The target is a bacterial DUF1722 domain-containing protein.

Target sequence: MNDNKKISQKLWAQNKYLVLSKSQKIYKDIRALLKKEDIAPDEVQLLIDQAIKLEENPKEVINSLQHIWGYFKNCAEKNAKEKFLNMIELYKYGKINKKEILIYLLTLLKKYPNKYLEDSNIFKEEEN

Starting minibinder sequence: SLVADIARELFEDYFFINAALDFLEFMREARAAGDTRSEEELFQALLKEFDGHDQERIIQSFKEYPKEFEIIRALFEQYQ

Structure prediction before any mutation:
Amino acid sequence: MNDNKKISQKLWAQNKYLVLSKSQKIYKDIRALLKKEDIAPDEVQLLIDQAIKLEENPKEVINSLQHIWGYFKNCAEKNAKEKFLNMIELYKYGKINKKEILIYLLTLLKKYPNKYLEDSNIFKEEEN
Amino acid sequence: SLVADIARELFEDYFFINAALDFLEFMREARAAGDTRSEEELFQALLKEFDGHDQERIIQSFKEYPKEFEIIRALFEQYQ
Repeated sequence: MNDNKKISQKLWAQNKYLVLSKSQKIYKDIRALLKKEDIAPDEVQLLIDQAIKLEENPKEVINSLQHIWGYFKNCAEKNAKEKFLNMIELYKYGKINKKEILIYLLTLLKKYPNKYLEDSNIFKEEEN
Repeated sequence: SLVADIARELFEDYFFINAALDFLEFMREARAAGDTRSEEELFQALLKEFDGHDQERIIQSFKEYPKEFEIIRALFEQYQ
């Protein structure tokens, strides 16, 4: 694996859930792009930037948060799932924002560390 | 999609649901293009579209949910 592909794959790993939270289509486009051996990191970054600019779409947000929840489903305490699903419902009805759910998921990540998730930019909002 | 919506009502693991549908769509497209590889060969080909982290996650999810995969397959075939 050449250096450009390694850099592109790391960039993707850090941004996949942020991109998924914006657009499943762009998520799949980047996945297809990364199949190429001759891939430039700038190509991946361009698509990431396009996804970040999209308006928030609750259906896409929920899909990405549920993907993240999957890391905890087998290790979390019994009531953690109920709390997560209740927060998803509150988000659907505009009662809480996505940041509140991300903060909750960060509490789970502290209890059940996962380096892959710790490095994900979906948890790292620029103006926090 | 309607199949994804139904699957989400029946099963809790969205990562697995999406991976299962990706695989079923991949197989349908391959067969339509004349691909005669076995299902296992097509699964390995699909895995190549994912990074190593997701490859491992997909493999484990299919081991965890073999019955659920067959239910999603049946839904996928019914609602074509």

All structures and effects described here were predicted by computation, and none was tested in the laboratory.

The first variant combined Y to F at position 14 with D to L at position 51, and in silico its affinity fell far below that of the starting design. Y14, in the binder's second helix, had rested against target N63 and Q66, while loop residue D51 had formed a salt bridge with target K16. The swaps removed a hydroxyl and a negative charge together, and no reliable complex emerged to separate their effects.

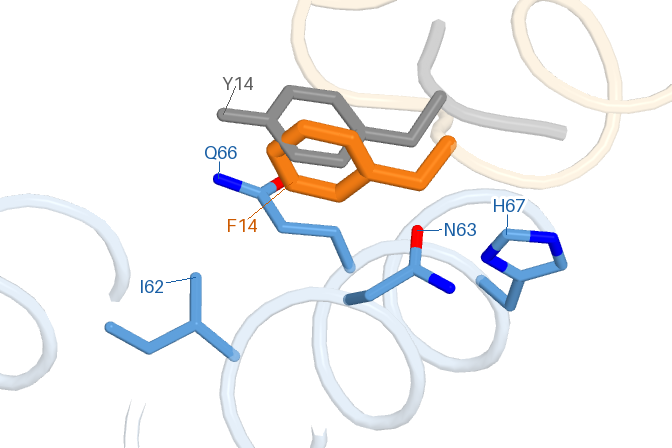
Y to F at position 14 is overlaid on the earlier pose near target I62, N63, Q66 and H67, with the old side chain gray, the new one orange and target residues blue. In every panel, a dashed line is a polar contact in that particular model; the text follows the consensus of the predictions, so the two can differ.

With R to Y at position 8 and E to P at position 12, the likely result was better binding. In the first helix, R8 had only grazed target N63, whereas Y8 packed against target K59. In the following loop, E12's salt bridge to target K81 gave way to a backbone hydrogen bond from P12 to target Q66. Binder D5 and Y14 also gained contacts with K59, although binder N18 lost target H67. Neither swap could be credited alone, and both were carried into the template, the design on which further swaps were made.

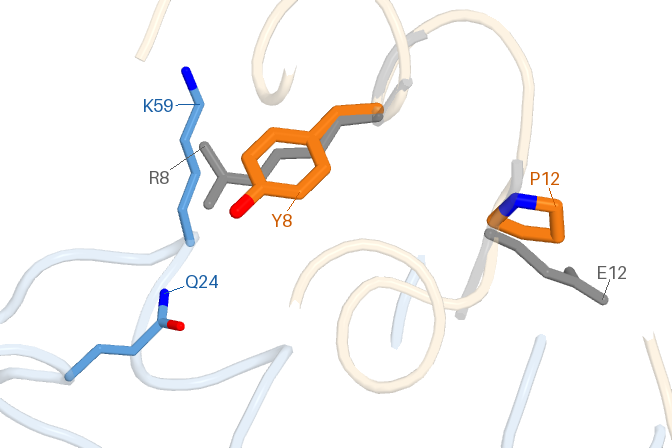
R to Y at position 8 and E to P at position 12, with the old binder overlaid on the new pose, near target Q24 and K59.

Y to M at position 14, together with R to G at position 57, was thought to leave the binder far less able to bind. Y14 had lain against target K59, I62 and N63, and R57, in the fourth helix, against target H67, G70 and Y71. The variant had no dependable docked structure. Losing the ring, or placing flexible glycine in a helix, could each have contributed.

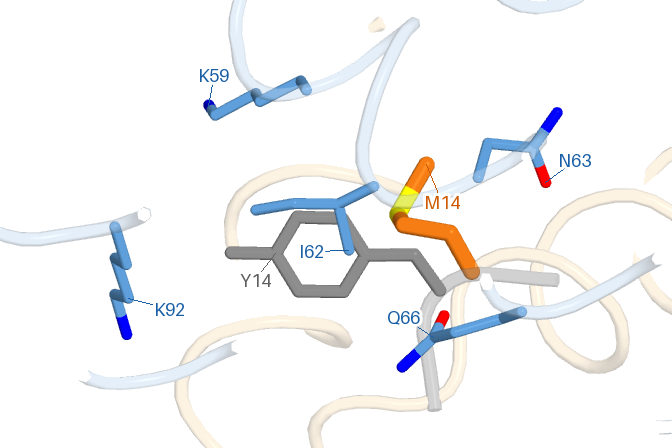
Y to M at position 14, with target K59, I62, N63, Q66 and K92.

For R to T at position 57, the predicted change in binding was negligible. Threonine only brushed target G70, giving up arginine's broader packing, and binder D13 and E49 each lost a salt bridge. New hydrogen bonds, including one from binder Q60 to target N74, may have compensated. The template kept R57.

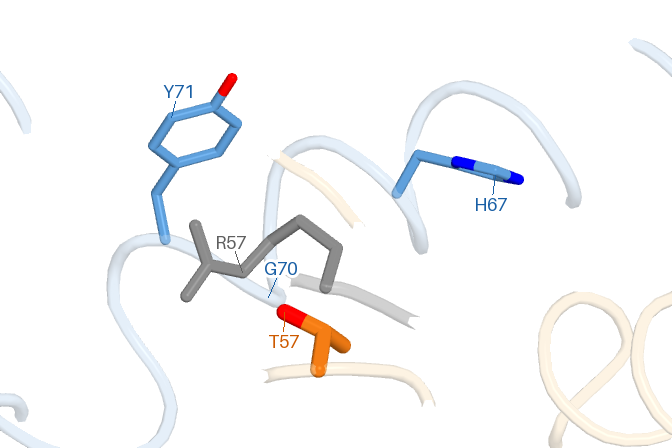
R to T at position 57, with target H67, G70 and Y71.

D to E at position 22 improved the computed affinity over the template. In the second helix, D22 had formed a salt bridge with target K28; E22 paired instead with target R31, which lost its bridge to binder E49. The extra methylene presumably put the same negative charge within better reach of the arginine. E22 joined the template.

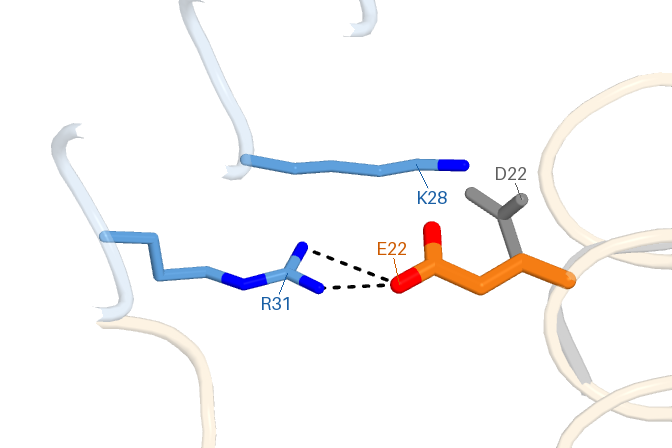
D to E at position 22, with target K28 and R31.

E to R at position 22 likely meant much worse binding. The swap replaced the partner of target R31 with another positive charge, close to target K28 as well. No credible complex was obtained, consistent with repulsion at a site that had accepted both acidic residues.

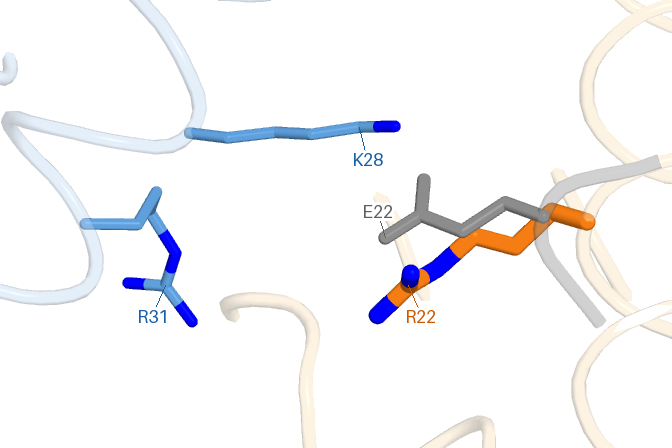
E to R at position 22, with target K28 and R31.

Q to N at position 60 was expected to leave the binder less able to bind. From the fourth helix, Q60 had hydrogen-bonded to the backbone of target G70 and packed against G70 and K73. Asparagine made only glancing contact with target N74. It offered the same amide on a shorter stalk, so reach was probably what it lacked.

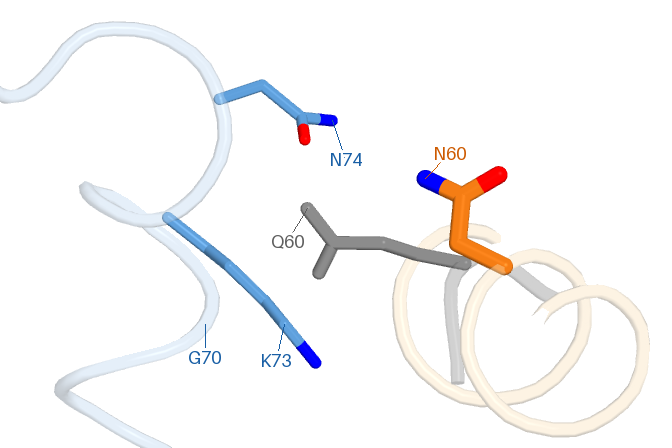
Q to N at position 60, with target G70, K73 and N74.

The forecast for Y to R at position 14 was a decrease in binding. Tyrosine had packed against target K59, I62, N63 and K92, while arginine settled against N63, Q66 and H67. Binder D5 and Y8 also lost K59, and P12 lost its hydrogen bond to Q66. A flexible cation seemed a poor substitute for a ring lying among two lysines and an isoleucine.

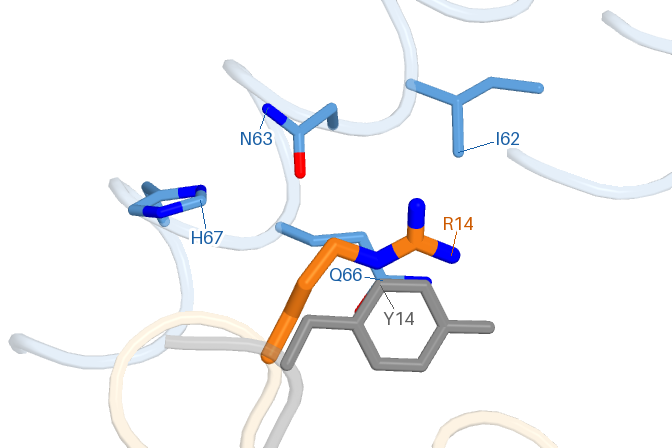
Y to R at position 14, with the old binder overlaid on the new pose, near target I62, N63, Q66 and H67.

With D to Y at position 51 and H to E at position 53, the modelled affinity dropped far below the template's. D51 had paired with target K16, and H53, in the fourth helix, had packed against target Y116. One swap removed an acid and the other a ring, but without a trustworthy structure the loss could not be divided between them.

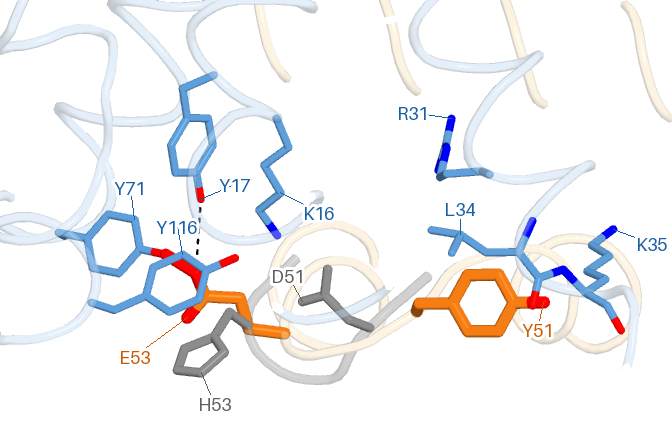
D to Y at position 51 and H to E at position 53, with target K16, Y17, Y71 and Y116 among the surrounding residues.

Y to F at position 14, now made alone, likely left binding unchanged. Phenylalanine kept the packing against target K59, I62, N63 and K92 and the backbone hydrogen bond to Q66, suggesting that the ring mattered and the hydroxyl did not. This cast suspicion on L51 in the first variant, although the template had changed since then. Y14 was retained.

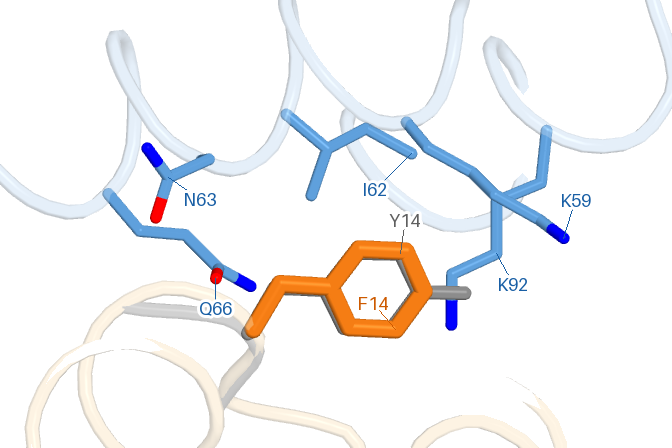
Y to F at position 14, with target K59, I62, N63, Q66 and K92.

The variant carrying E to M at position 22 and F to D at position 50 was thought to be far less able to bind. Both original residues had engaged target R31, E22 through a salt bridge and loop residue F50 through packing. No convincing complex formed in the model, so an acid at position 50 evidently did not make up for the two lost side chains.

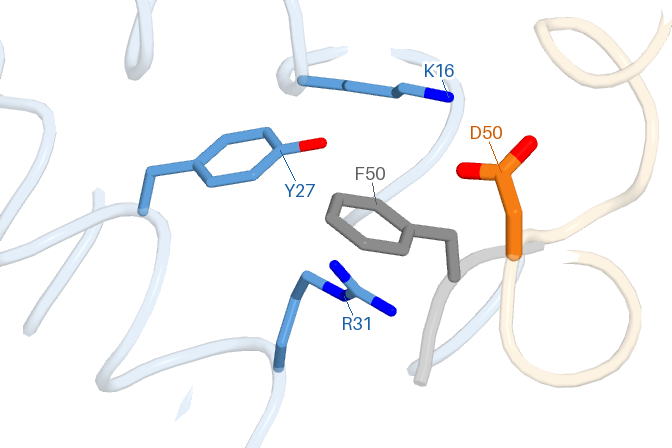
F to D at position 50, with target K16, Y27 and R31.

For D to Y at position 51 on its own, the prediction was a large decrease in binding, with no well-defined docking. This swap was therefore sufficient for a loss like that seen when it accompanied E53. A bulky, neutral tyrosine could not replace the salt bridge to target K16 and may also have crowded the loop.

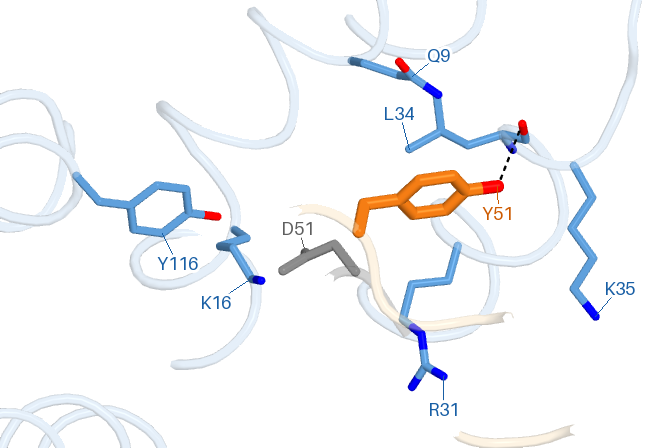
D to Y at position 51, with target K16 and nearby Q9, R31, L34, K35 and Y116.

E to K at position 22 with D to G at position 54 sharply lowered the affinity in silico, and the binder's placement became uncertain. The first swap reversed the charge facing target R31. The second stripped the fourth helix of a side chain that had formed a salt bridge with target K16 and hydrogen bonds with target Y17, Y27 and H67. Given the earlier result with arginine, K22 alone might have sufficed, so the cost of G54 remained unknown.

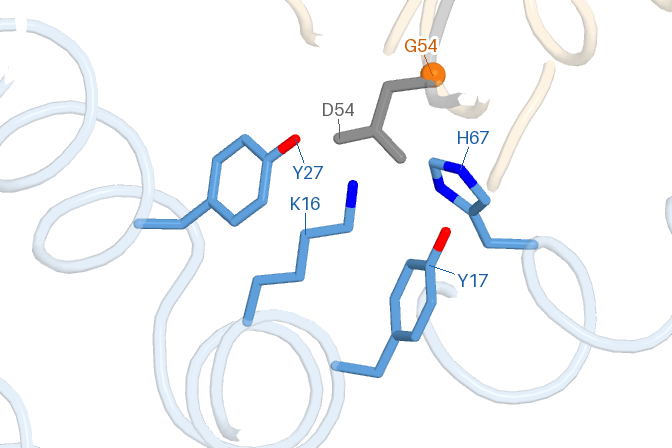
D to G at position 54, overlaid on the earlier pose, with target K16, Y17, Y27 and H67.

E to F at position 49 likely made binding much worse. In the third helix, E49 had packed against target K35 and formed a salt bridge with it. F49 instead lay against target R31 and made a backbone hydrogen bond to it. These contacts, and a new backbone hydrogen bond between binder K48 and K35, apparently could not replace the charge pair.

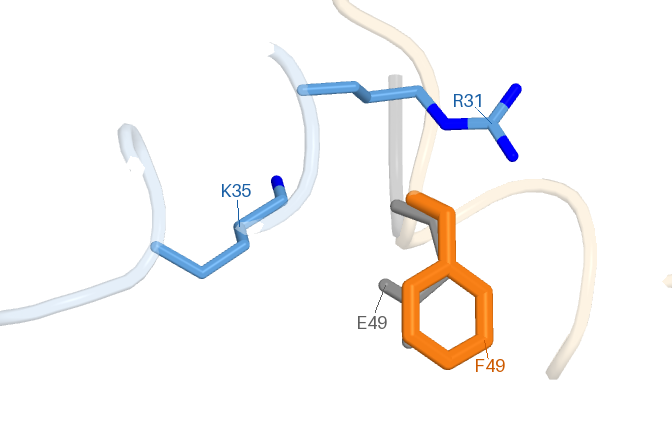
E to F at position 49, with target R31 and K35.

N to F at position 18 and D to K at position 51 together were expected to leave the binder far less able to bind. N18, in the second helix, had touched target Q24 and hydrogen-bonded to target N63, a bond that a phenyl ring cannot make. K51 put a positive charge opposite target K16. No reliable complex was found, as with every earlier replacement of D51, so F18 could not be judged separately.

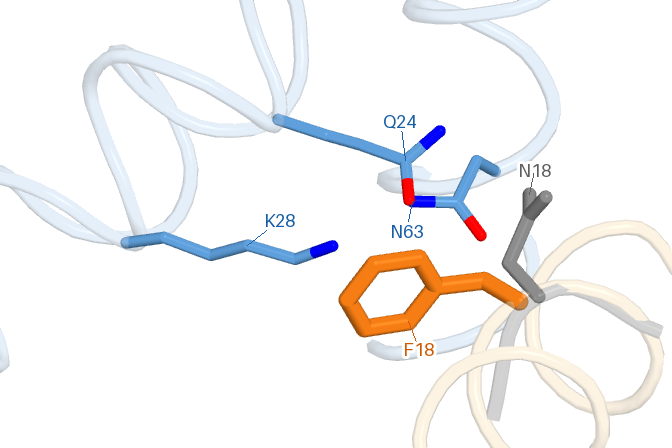
N to F at position 18, overlaid on the earlier pose, with target Q24, K28 and N63.

The computed effect of Y to L at position 65 was a decrease in binding. This loop tyrosine had only skimmed target K73, and leucine made no lasting contact, so direct interactions explained little. However, binder D13 lost its salt bridge to K73 and binder Q60 its hydrogen bond to target G70, hinting that Y65 helped position other residues.

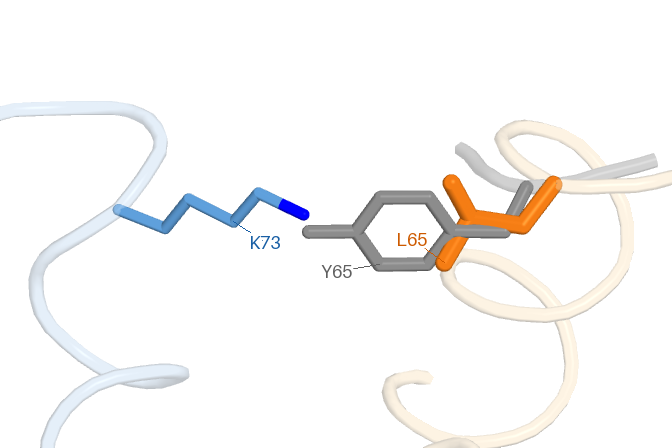
Y to L at position 65, with target K73.

F to L at position 15 raised the predicted affinity above the template's. Like phenylalanine, this second-helix leucine packed against target Q66 and H67 and made a backbone hydrogen bond to Q66, but it added another to target N63. The smaller side chain may have let the helix seat more closely. L15 was carried forward.

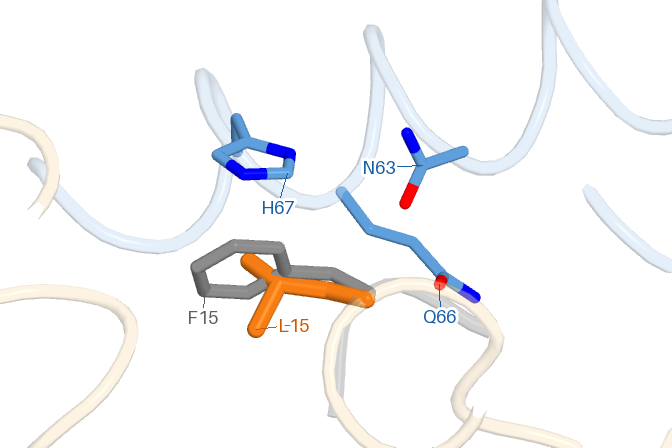
F to L at position 15, with target N63, Q66 and H67.

For P to K at position 12 with E to F at position 64, the likely result was much worse binding. K12 preserved the backbone hydrogen bond to target Q66, whereas F64, in the fourth helix, traded a salt bridge with target K73 for a faint touch. The lost bridge was the more visible change, but losing proline's rigidity could also have mattered. The template stood.

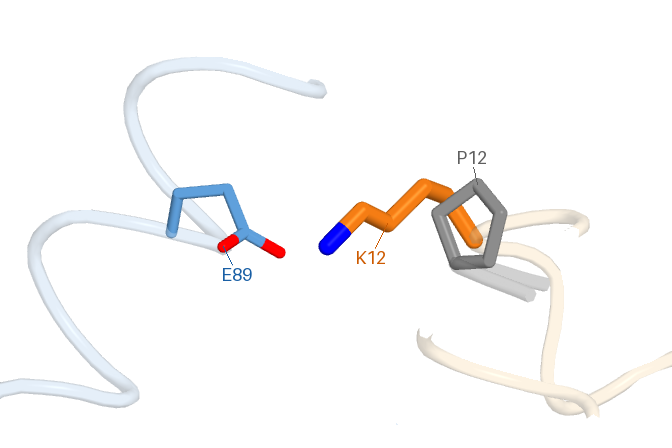
P to K at position 12, with target E89.

The best design thus carried four swaps: R to Y at position 8, E to P at position 12, F to L at position 15 and D to E at position 22. Its interface was modelled with confidence, and it was predicted to bind far better than the starting design.

Final sequence: SLVADIAYELFPDYLFINAALEFLEFMREARAAGDTRSEEELFQALLKEFDGHDQERIIQSFKEYPKEFEIIRALFEQYQ

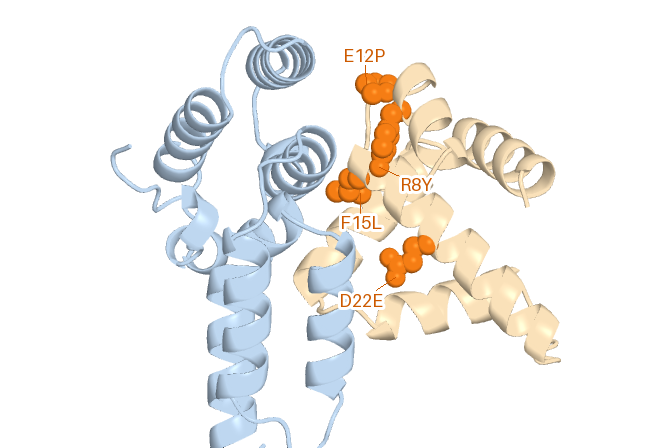
The final complex, with the target pale blue, the binder pale orange and side chains that differ from the start as orange spheres.

Overall, the predictions favored a binder that met this target's positive charges with acids. Single swaps supported E22 opposite target R31, E49 opposite target K35 and D51 opposite target K16. Binder D5, D54 and E64 added salt bridges to target K59, K16 and K73, though their individual worth was not isolated.

Along the target helix running from K59 to H67, the models favored an aromatic ring at binder position 14, either Y or F, and leucine over phenylalanine at position 15, supported by the Y8 and P12 pair. Position 60 was better served by glutamine's reach than by asparagine, and position 65 by tyrosine than by leucine, while position 57 tolerated threonine. Binder N18, F50 and H53 also lined the interface but were changed only in pairs. The swaps that the predictions warned against were a positive charge at position 14 or 22, an aromatic ring in place of the acid at position 49 or 51, and a shorter amide at position 60.